The starting design is a 66-residue minibinder with three helices and a short C-terminal tail, set against a Streptomyces protein of the flavin reductase family.

Target sequence: MSGTRLAATALRADAFRDALARYPAGVVVVTTSCQGRRAAVIIASFTSASLDPPLISYCLKKDSSSGSALIESEWFAVNFLSDSQSDVAAGCSRSDVDRFSVAGVWSTGSHGLPFLEGATVHLMCRRERVIEVGDHFLIVGAVADVRVTENRNPLLCCRRSYAGVEKTMSRNQRTI

Starting design: NSSEKEKMKKFYEVLDEIKNDKKKSYEYMDELIKKIKKSSGEEKKLYREMLSILVFDVVKRFNIDN

The predicted pose of the binder on its target:
């Protein structure tokens, strides 16, 4: 194993986070409305969980202030970002801005849910389970409705290896 | 692509410098957003890619599933 060595007694937190950053994953924004207040959380842990019944899951940090609405609300939306919405992703990754004002155009749908206009996919979900997993909650949602918007490319993010301050192995990068 | 490779190298150097500083990471997001707005074509695509990488790192590094 060249590059990063895992210790038998402890895993360095920065090594684990660096490894996770190299996993190609979609970025979604999970939204809800709780007692008339909207919440938006950017999620890097979204995945499908079941086809029948149709279930999805994501992980939410336990001490998330915006995320408490997602634990309390029955309904939530999942917004798959398009390749022109990296500014929305940036806004929703911050704790110092009003996420609904800084970027994106948001409409209100069923159950008061905020939906991001321009997203490639919208899911309307009912929260089914909340499972404690380390420093996160694993949220399972039952998908009640799906909208796919054609002719929109997804926002894709995958850390690529480049020579530089990351101290990655010296290798030529191919342009795709 | 030589220019694109150099821009990506610089980007990763900045990313490493700010990796433990949430406020500086947000400031760099603002800078990249401005560059996206002022650019077109392949340059705009490159800045969008950089911003996406930065957002992803911030989410992972600071557990921003908030």
């Amino acid at each position: 194993m060249s590059g990063t060595r895992l210790a038998a007694t402890a895993l360095r937190a920065d090594a684990f986070r660096d490894a996770l950053a190299r996993y190609p994953a979609g970025v979604v924004v999970v939204t809800t409305s709780c007692q008339g207040r909207r919440a938006a959380v950017i999620i890097a842990s979204f995945t499908s969980a079941s086809l029948d019944p149709p279930l999805i899951s994501y992980c939410l940090k336990k001490d998330s202030s915006s995320g408490s609405a997602l634990i309390e609300s029955e309904w939530f939306a999942v917004n798959f970002l398009s390749d022109s919405q990296s500014d929305v992703a940036a806004g929703c990754s911050r704790s110092d801005v009003d996420r609904f004002s800084v970027a994106g155009v948001w409409s209100t749908g069923s159950h008061g849910l905020p939906f991001l206009e321009g997203a490639t996919v919208h899911l309307m979900c009912r929260r089914e389970r909340v499972i404690e997993v380390g420093d996160h909650f694993l949220i399972v949602g039952a998908v009640a409705d799906v909208r796919v918007t054609e002719n929109r490319n997804p926002l894709l993010c995958c850390r690529r290896s480049y020579a530089g301050v990351e101290k990655t192995m010296s290798r030529n990068q191919r342009t795709i | 692509n030589s220019s694109e490779k150099e821009k990506m190298k610089k980007f990763y150097e900045v990313l490493d410098e700010i990796k433990n500083d949430k406020k500086k990471s947000y400031e760099y997001m603002d800078e990249l957003i401005k560059k996206i707005k002022k650019s077109s074509g392949e340059e705009k695509k490159l800045y969008r890619e950089m911003l996406s990488i930065l957002v992803f790192d911030v989410v992972k590094r600071f557990n921003i599933d908030n």

The binder's third helix lays Leu51, Val55, Phe56 and Val59 across a largely nonpolar target surface that includes Val27, Ile42, Ala90 and Cys157. Salt bridges flank this patch: binder Asp30, Glu49 and Asp57 pair with target Arg94, Arg160 and Arg159, respectively. All structures and binding outcomes described here are computed, not measured.

## Step 1: K22S+R48L+D65M

Binder Lys22, in helix 2, has no lasting contact, while Arg48, in helix 3, rests on target Ser84. Asp65, in the tail, grazes target Val41, Ile42, Lys61 and Ser64. Applied to this binder, the swaps are predicted to be detrimental to binding.

The variant cannot be placed reliably on the target. Each swap removes a charge, but their effects cannot be separated.

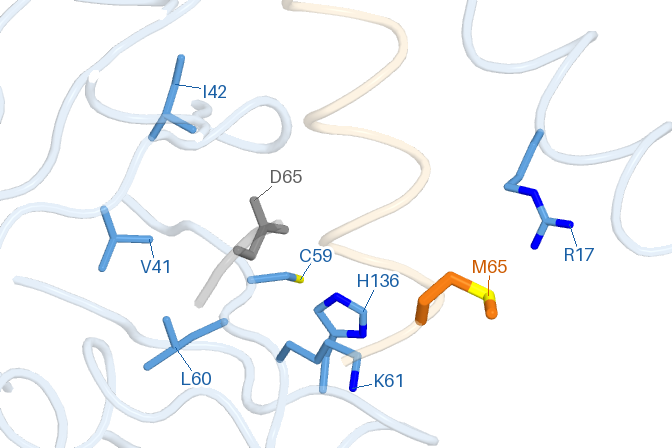
D65M, overlaid on the earlier pose near target Val41, Ile42 and Lys61, with the old side chain gray, the new one orange and target residues blue. Dashes in these pictures mark polar contacts in a single prediction; a bond that most other predictions lack is treated as absent in the text.

## Step 2: M29E+D57G+K60M

Binder Met29, in helix 2, lies against target Ala90 and Arg94. In helix 3, Asp57 pairs with target Arg159 and Lys60 leans on target Leu20. With these swaps, predicted affinity is sharply lowered.

No dependable pose emerges. Glutamate may put a charge where a nonpolar surface fits better, and glycine both gives up a salt bridge and tends to loosen a helix.

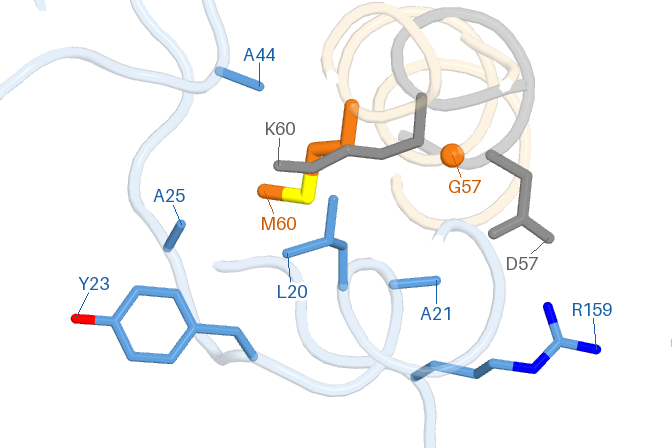
K60M and D57G, overlaid on the earlier pose near target Leu20, Ala21 and Arg159.

## Step 3: D16H+M29W+N66Y

Binder Asp16, in helix 1, makes no regular contact, Met29 meets target Ala90 and Arg94, and the terminal Asn66 brushes target Val41, Leu60 and Ser64. In this variant, the modelled interaction is greatly weakened.

Its position on the target is uncertain. A rigid tryptophan may not fit where flexible methionine does, though the other swaps could also be responsible.

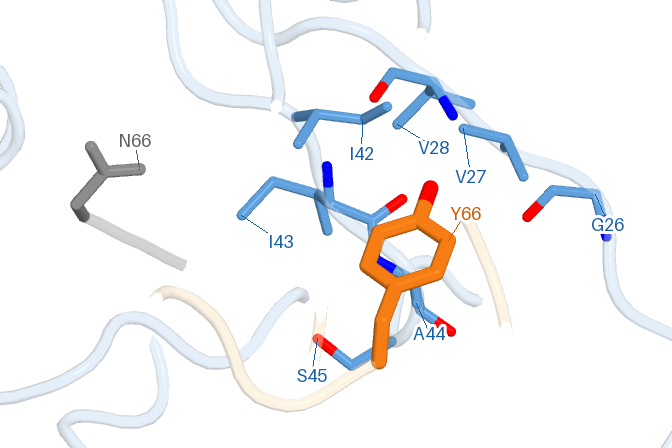
N66Y, overlaid on the earlier pose near target Val27, Ile42 and Ala44.

## Step 4: K22Y+D30E+N66M

Binder Lys22 is free of the target and Asn66 only skims it, whereas Asp30, in helix 2, bridges to target Arg94. Should these swaps be made, recognition is expected to deteriorate severely.

There is no trustworthy complex to inspect. Glutamate keeps the charge but adds length, which might misalign the bridge; the two new hydrophobic residues are equally suspect.

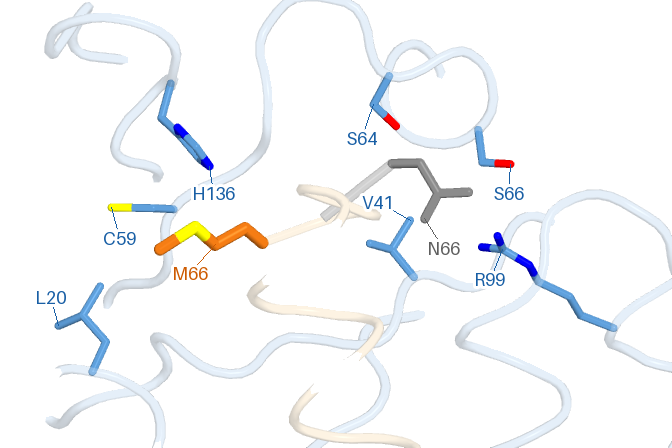
N66M, overlaid on the earlier pose near target Val41, Ser64 and Arg99.

## Step 5: Y26F+I36V+D57P

Binder Tyr26, in helix 2, lies along target Arg94 and Asp96 and hydrogen-bonds to the backbone of target Ser95. Ile36, in the same helix, just reaches target Ser86, and Asp57 pairs with target Arg159. The binder bearing these swaps is predicted to stick less well than the starting design.

The pose is unresolved. Phenylalanine lacks tyrosine's hydrogen-bonding hydroxyl, and proline probably distorts helix 3.

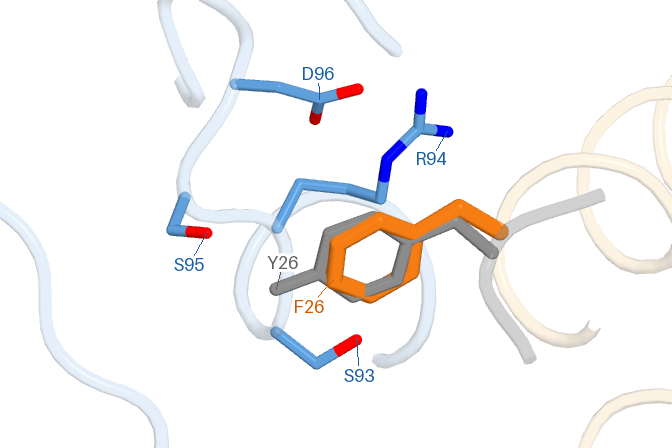
Y26F beside target Arg94, Ser95 and Asp96.

## Step 6: M29Y+I53W+D65I

Binder Met29 sits against target Ala90 and Arg94, Ile53 in helix 3 grazes target Cys158, and Asp65 has only glancing contacts. Together, the swaps are predicted to be highly detrimental to binding.

Again no convincing pose forms, perhaps because two large rings crowd the interface. The starting design remains the best design so far.

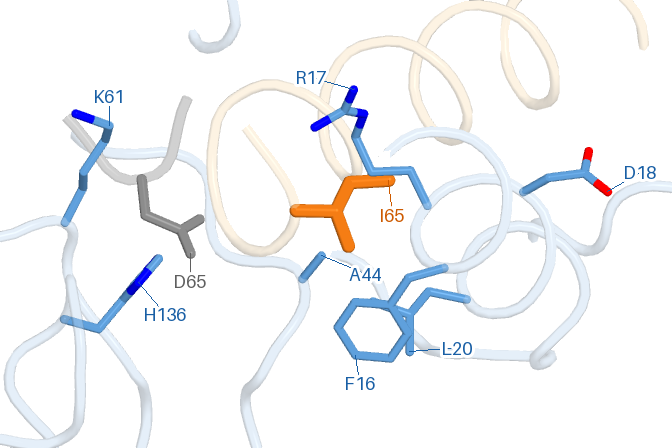
D65I, overlaid on the earlier pose near target Arg17, Leu20 and Lys61.

## Step 7: E42D+I53E+R61Q

All three positions lie in binder helix 3. Glu42 has no settled contact, while Ile53 and Arg61 lightly touch target Cys158 and Arg17, respectively. Relative to the starting design, predicted affinity is raised.

Glu53 now lies against target Arg159 and Arg160 and hydrogen-bonds to the latter's backbone, and binder Met8 also reaches that Arg160. Asp42 skims target Gln173, and Gln61 stays near target Arg17. An acid beside two arginines is a plausible explanation, although no swap is tested alone. All three are carried forward.

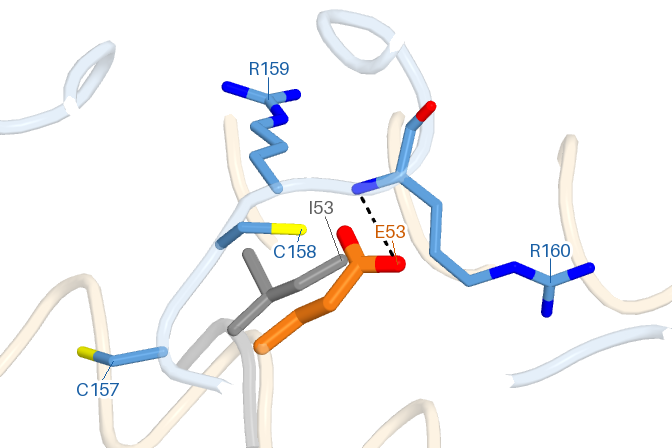
I53E beside target Cys158, Arg159 and Arg160.

## Step 8: R48M+L51K+E53D

Along binder helix 3, Arg48 meets target Ser84, Leu51 covers target Ser86 and Ala90, and Glu53 engages target Arg159 and Arg160. In this variant, the computed interaction is much weakened.

The binder finds no reliable placement. Lysine may bury a charge where leucine fits, and aspartate may be too short to keep glutamate's contacts.

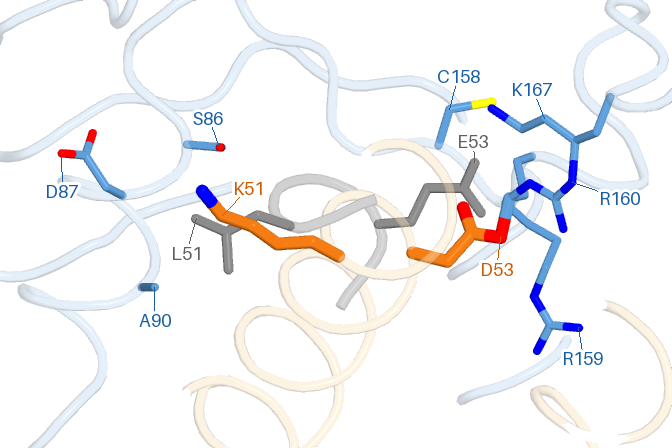
E53D and L51K near target Ser86, Ala90, Arg159 and Arg160.

## Step 9: I64S

Binder Ile64, in the tail, has no consistent partner. Should it become serine, recognition is expected to continue essentially unaltered.

The new serine hydrogen-bonds to the backbone of target Ile42, and binder Asn66 bonds to target Arg99. However, the salt bridge from binder Glu49 to target Arg160 disappears, so gains and losses may cancel. The swap is not kept at this step.

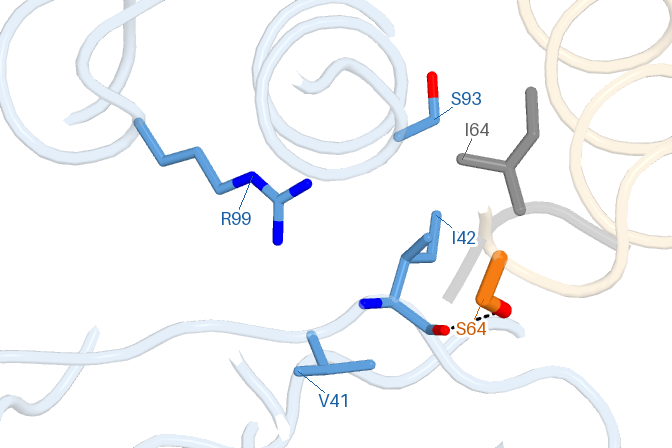
I64S near target Val41, Ile42 and Arg99.

## Step 10: F56L

Binder Phe56, in helix 3, contacts target Ala21, Cys157 and Cys158. The binder bearing F56L is predicted to stick about as well as the best design so far.

Leucine retains only Cys157, while binder Tyr12 gains contact with target Arg160 and Lys60 bonds to the backbone of target Leu20. In this pose, a smaller nonpolar side chain seems sufficient. Phe56 stays.

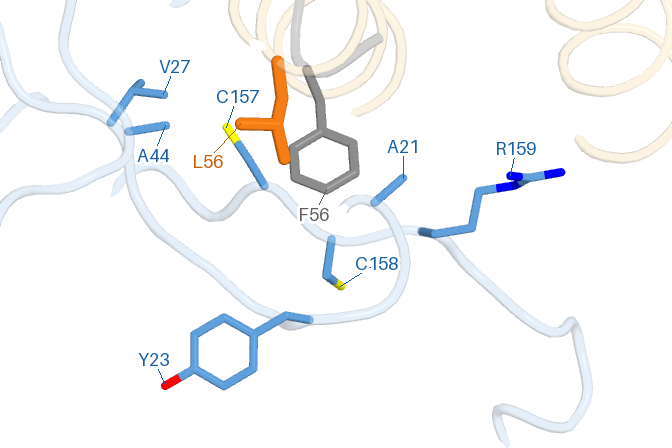
F56L near target Ala21, Cys157 and Cys158.

## Step 11: S52V

Binder Ser52, in helix 3, rests against target Leu155. Applied to this binder, S52V is predicted to be strongly beneficial for binding.

Valine touches both Leu155 and Cys157 of the target, and the pose shifts. Binder Phe56 gains target Ile42, Glu53 trades its backbone bond at target Arg160 for a salt bridge to Arg159, and Arg48 leaves target Ser84 for the backbone of Asp83. Replacing a hydroxyl with a branched nonpolar group probably fills this hydrophobic spot better and reseats the helix. The swap is carried forward.

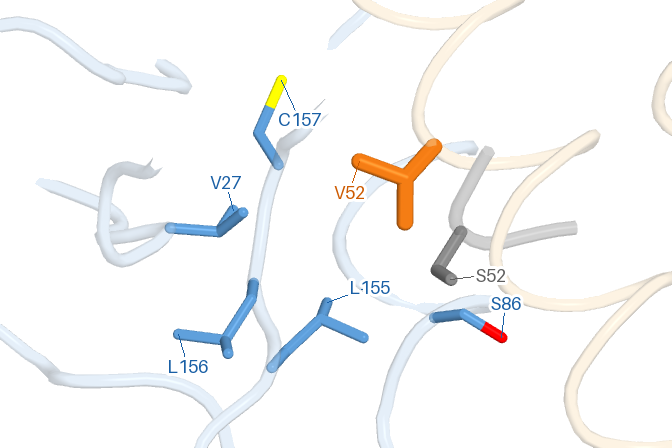
S52V beside target Leu155 and Cys157.

## Step 12: K5E+D57E+I64S

Binder Lys5, in helix 1, brushes target Ala163. In the shifted pose, Asp57 has no lasting partner and Ile64 leans on target Lys61. With these swaps, predicted affinity is raised over the best design so far.

Glu5 settles against target Tyr162 and Ala163, while Glu57 stays unengaged. Binder Ser64 hydrogen-bonds to the backbone of target Ser93 and, through its own backbone, to target Arg99. A better anchored tail may help, as may added negative charge facing an arginine-rich surface. Since I64S alone is neutral in the earlier pose, the credit cannot be assigned. All three are kept.

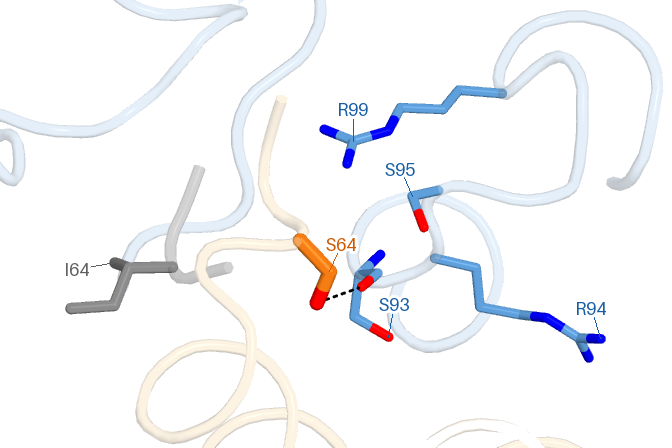
I64S, with the old binder overlaid on the new pose, near target Ser93 and Arg99.

## Step 13: K22V+L46W+E53Y

Binder Lys22 skims target Ser95, Leu46 in helix 3 skims target Arg160 and Tyr162, and Glu53 bridges to target Arg159. In this variant, the modelled interaction is weakened.

Val22 and Trp46 make little or no contact. Tyr53 lies against target Arg159 and hydrogen-bonds to it, but offers no opposite charge. Binder Arg48 also loses a salt bridge to target Asp83. The missing ion pairs may explain the decline.

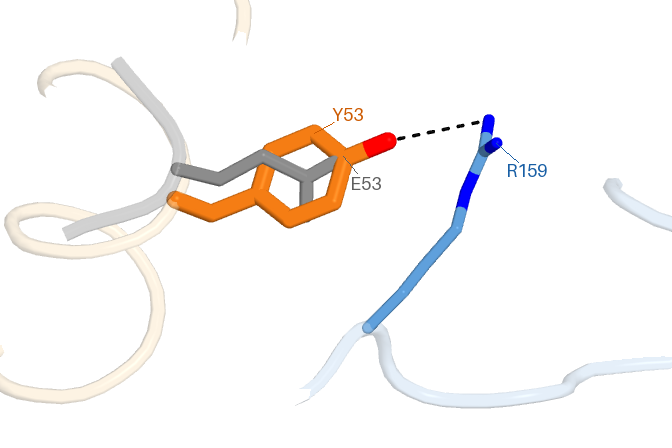
E53Y beside target Arg159.

## Step 14: E53I+K60I+S64I

Binder Glu53 pairs with target Arg159, Lys60 sits against the like-charged target Arg17, and Ser64 bonds to target Ser93 and Arg99. Should all three become isoleucine, recognition is expected to deteriorate markedly.

Ile53 touches target Arg159, Ile60 touches target Arg17 and Arg159, and Ile64 loses the tail's hydrogen bonds at that position. Salt bridges from binder Glu4 to target Arg160 and from binder Arg48 to target Asp83 also vanish. These polar losses apparently outweigh any relief of charge repulsion.

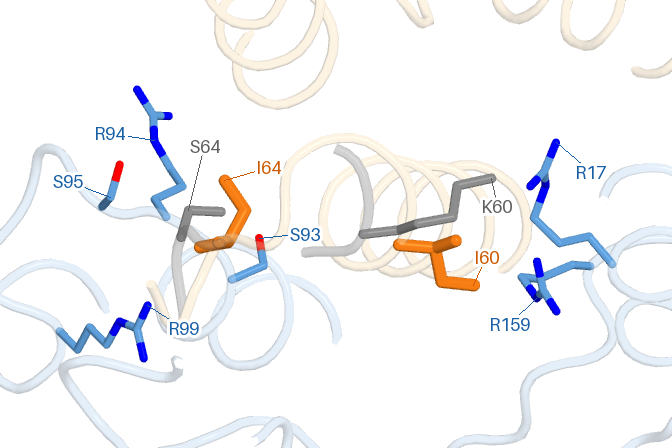
S64I and K60I near target Arg17, Ser93, Arg99 and Arg159.

## Step 15: D65L

Binder Asp65 touches target Ser64, and its backbone hydrogen-bonds to target Ser66 and Arg99. The binder bearing D65L is predicted to stick less well than the best design so far.

Leucine contacts target Ser64 and Ser65, but the backbone bonds are lost and the pose shifts, separating binder Val58 from target Ser93. Aspartate probably helps hold the tail in a shape that suits this polar site.

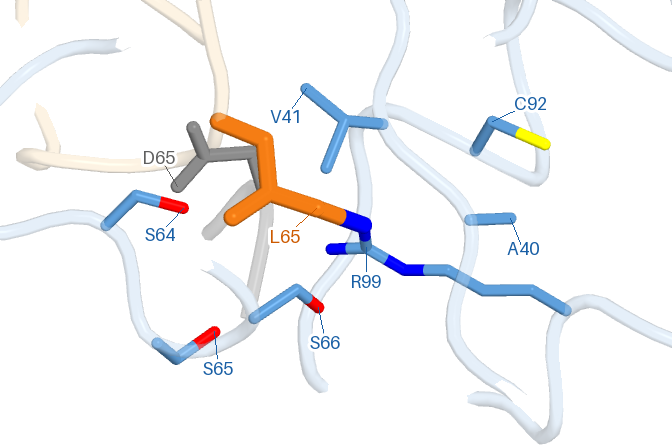
D65L near target Ser64, Ser65, Ser66 and Arg99.

## Step 16: N66I

Binder Asn66 rests on target Ser65, with a backbone hydrogen bond to target Ser66. Applied to this binder, N66I is predicted to be detrimental to binding.

The backbone bond moves to target Ser65. Binder Asp65 exchanges its backbone bond to target Arg99 for a salt bridge, and Glu49 loses its bond to target Tyr162. A branched nonpolar residue may disturb the tail's fit, though the contacts do not fully explain the result.

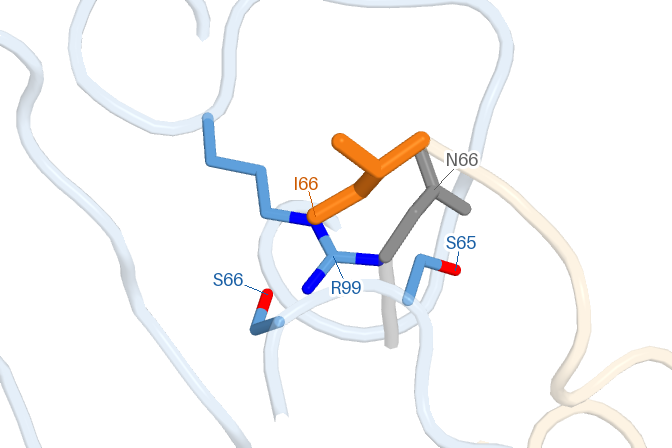
N66I, with the old binder overlaid on the new pose, near target Ser65, Ser66 and Arg99.

## What this target wants

The best design overall comes from step 12 and carries K5E+E42D+S52V+I53E+D57E+R61Q+I64S. It is predicted to bind far better than the starting design, with a confidently modelled interface.

Final design: NSSEEEKMKKFYEVLDEIKNDKKKSYEYMDELIKKIKKSSGDEKKLYREMLVELVFEVVKQFNSDN

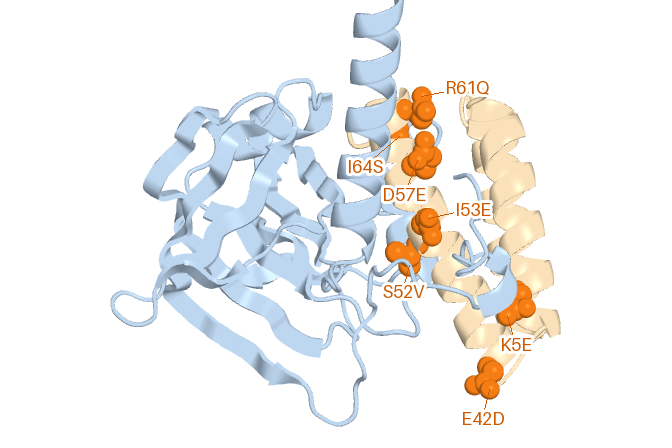
The final complex, with the target pale blue, the binder pale orange and side chains that differ from the start as orange spheres.

The predictions favor a nonpolar face on binder helix 3, built from Leu51, Val52, Val55 and Phe56. Valine at 52, against target Leu155 and Cys157, is the clearest single gain. Position 56 tolerates leucine, at least in the earlier pose.

Around this core, they favor complementary charges: binder Glu4 and Glu49 at target Arg160, Glu53 at Arg159, Asp30 at Arg94, and Arg48 at Asp83. Binder Tyr26 and Met29 cover the region around target Arg94 and are best retained, although they are only ever swapped in combination.

The tail fares best with small polar residues at binder positions 64 to 66, hydrogen-bonded to the target's serines and Arg99. The predictions disfavor hydrophobic replacements at 65 and 66 and, less certainly, loss of the glutamate at 53, charged or aromatic residues at 29, lysine at 51, and glycine or proline within helix 3.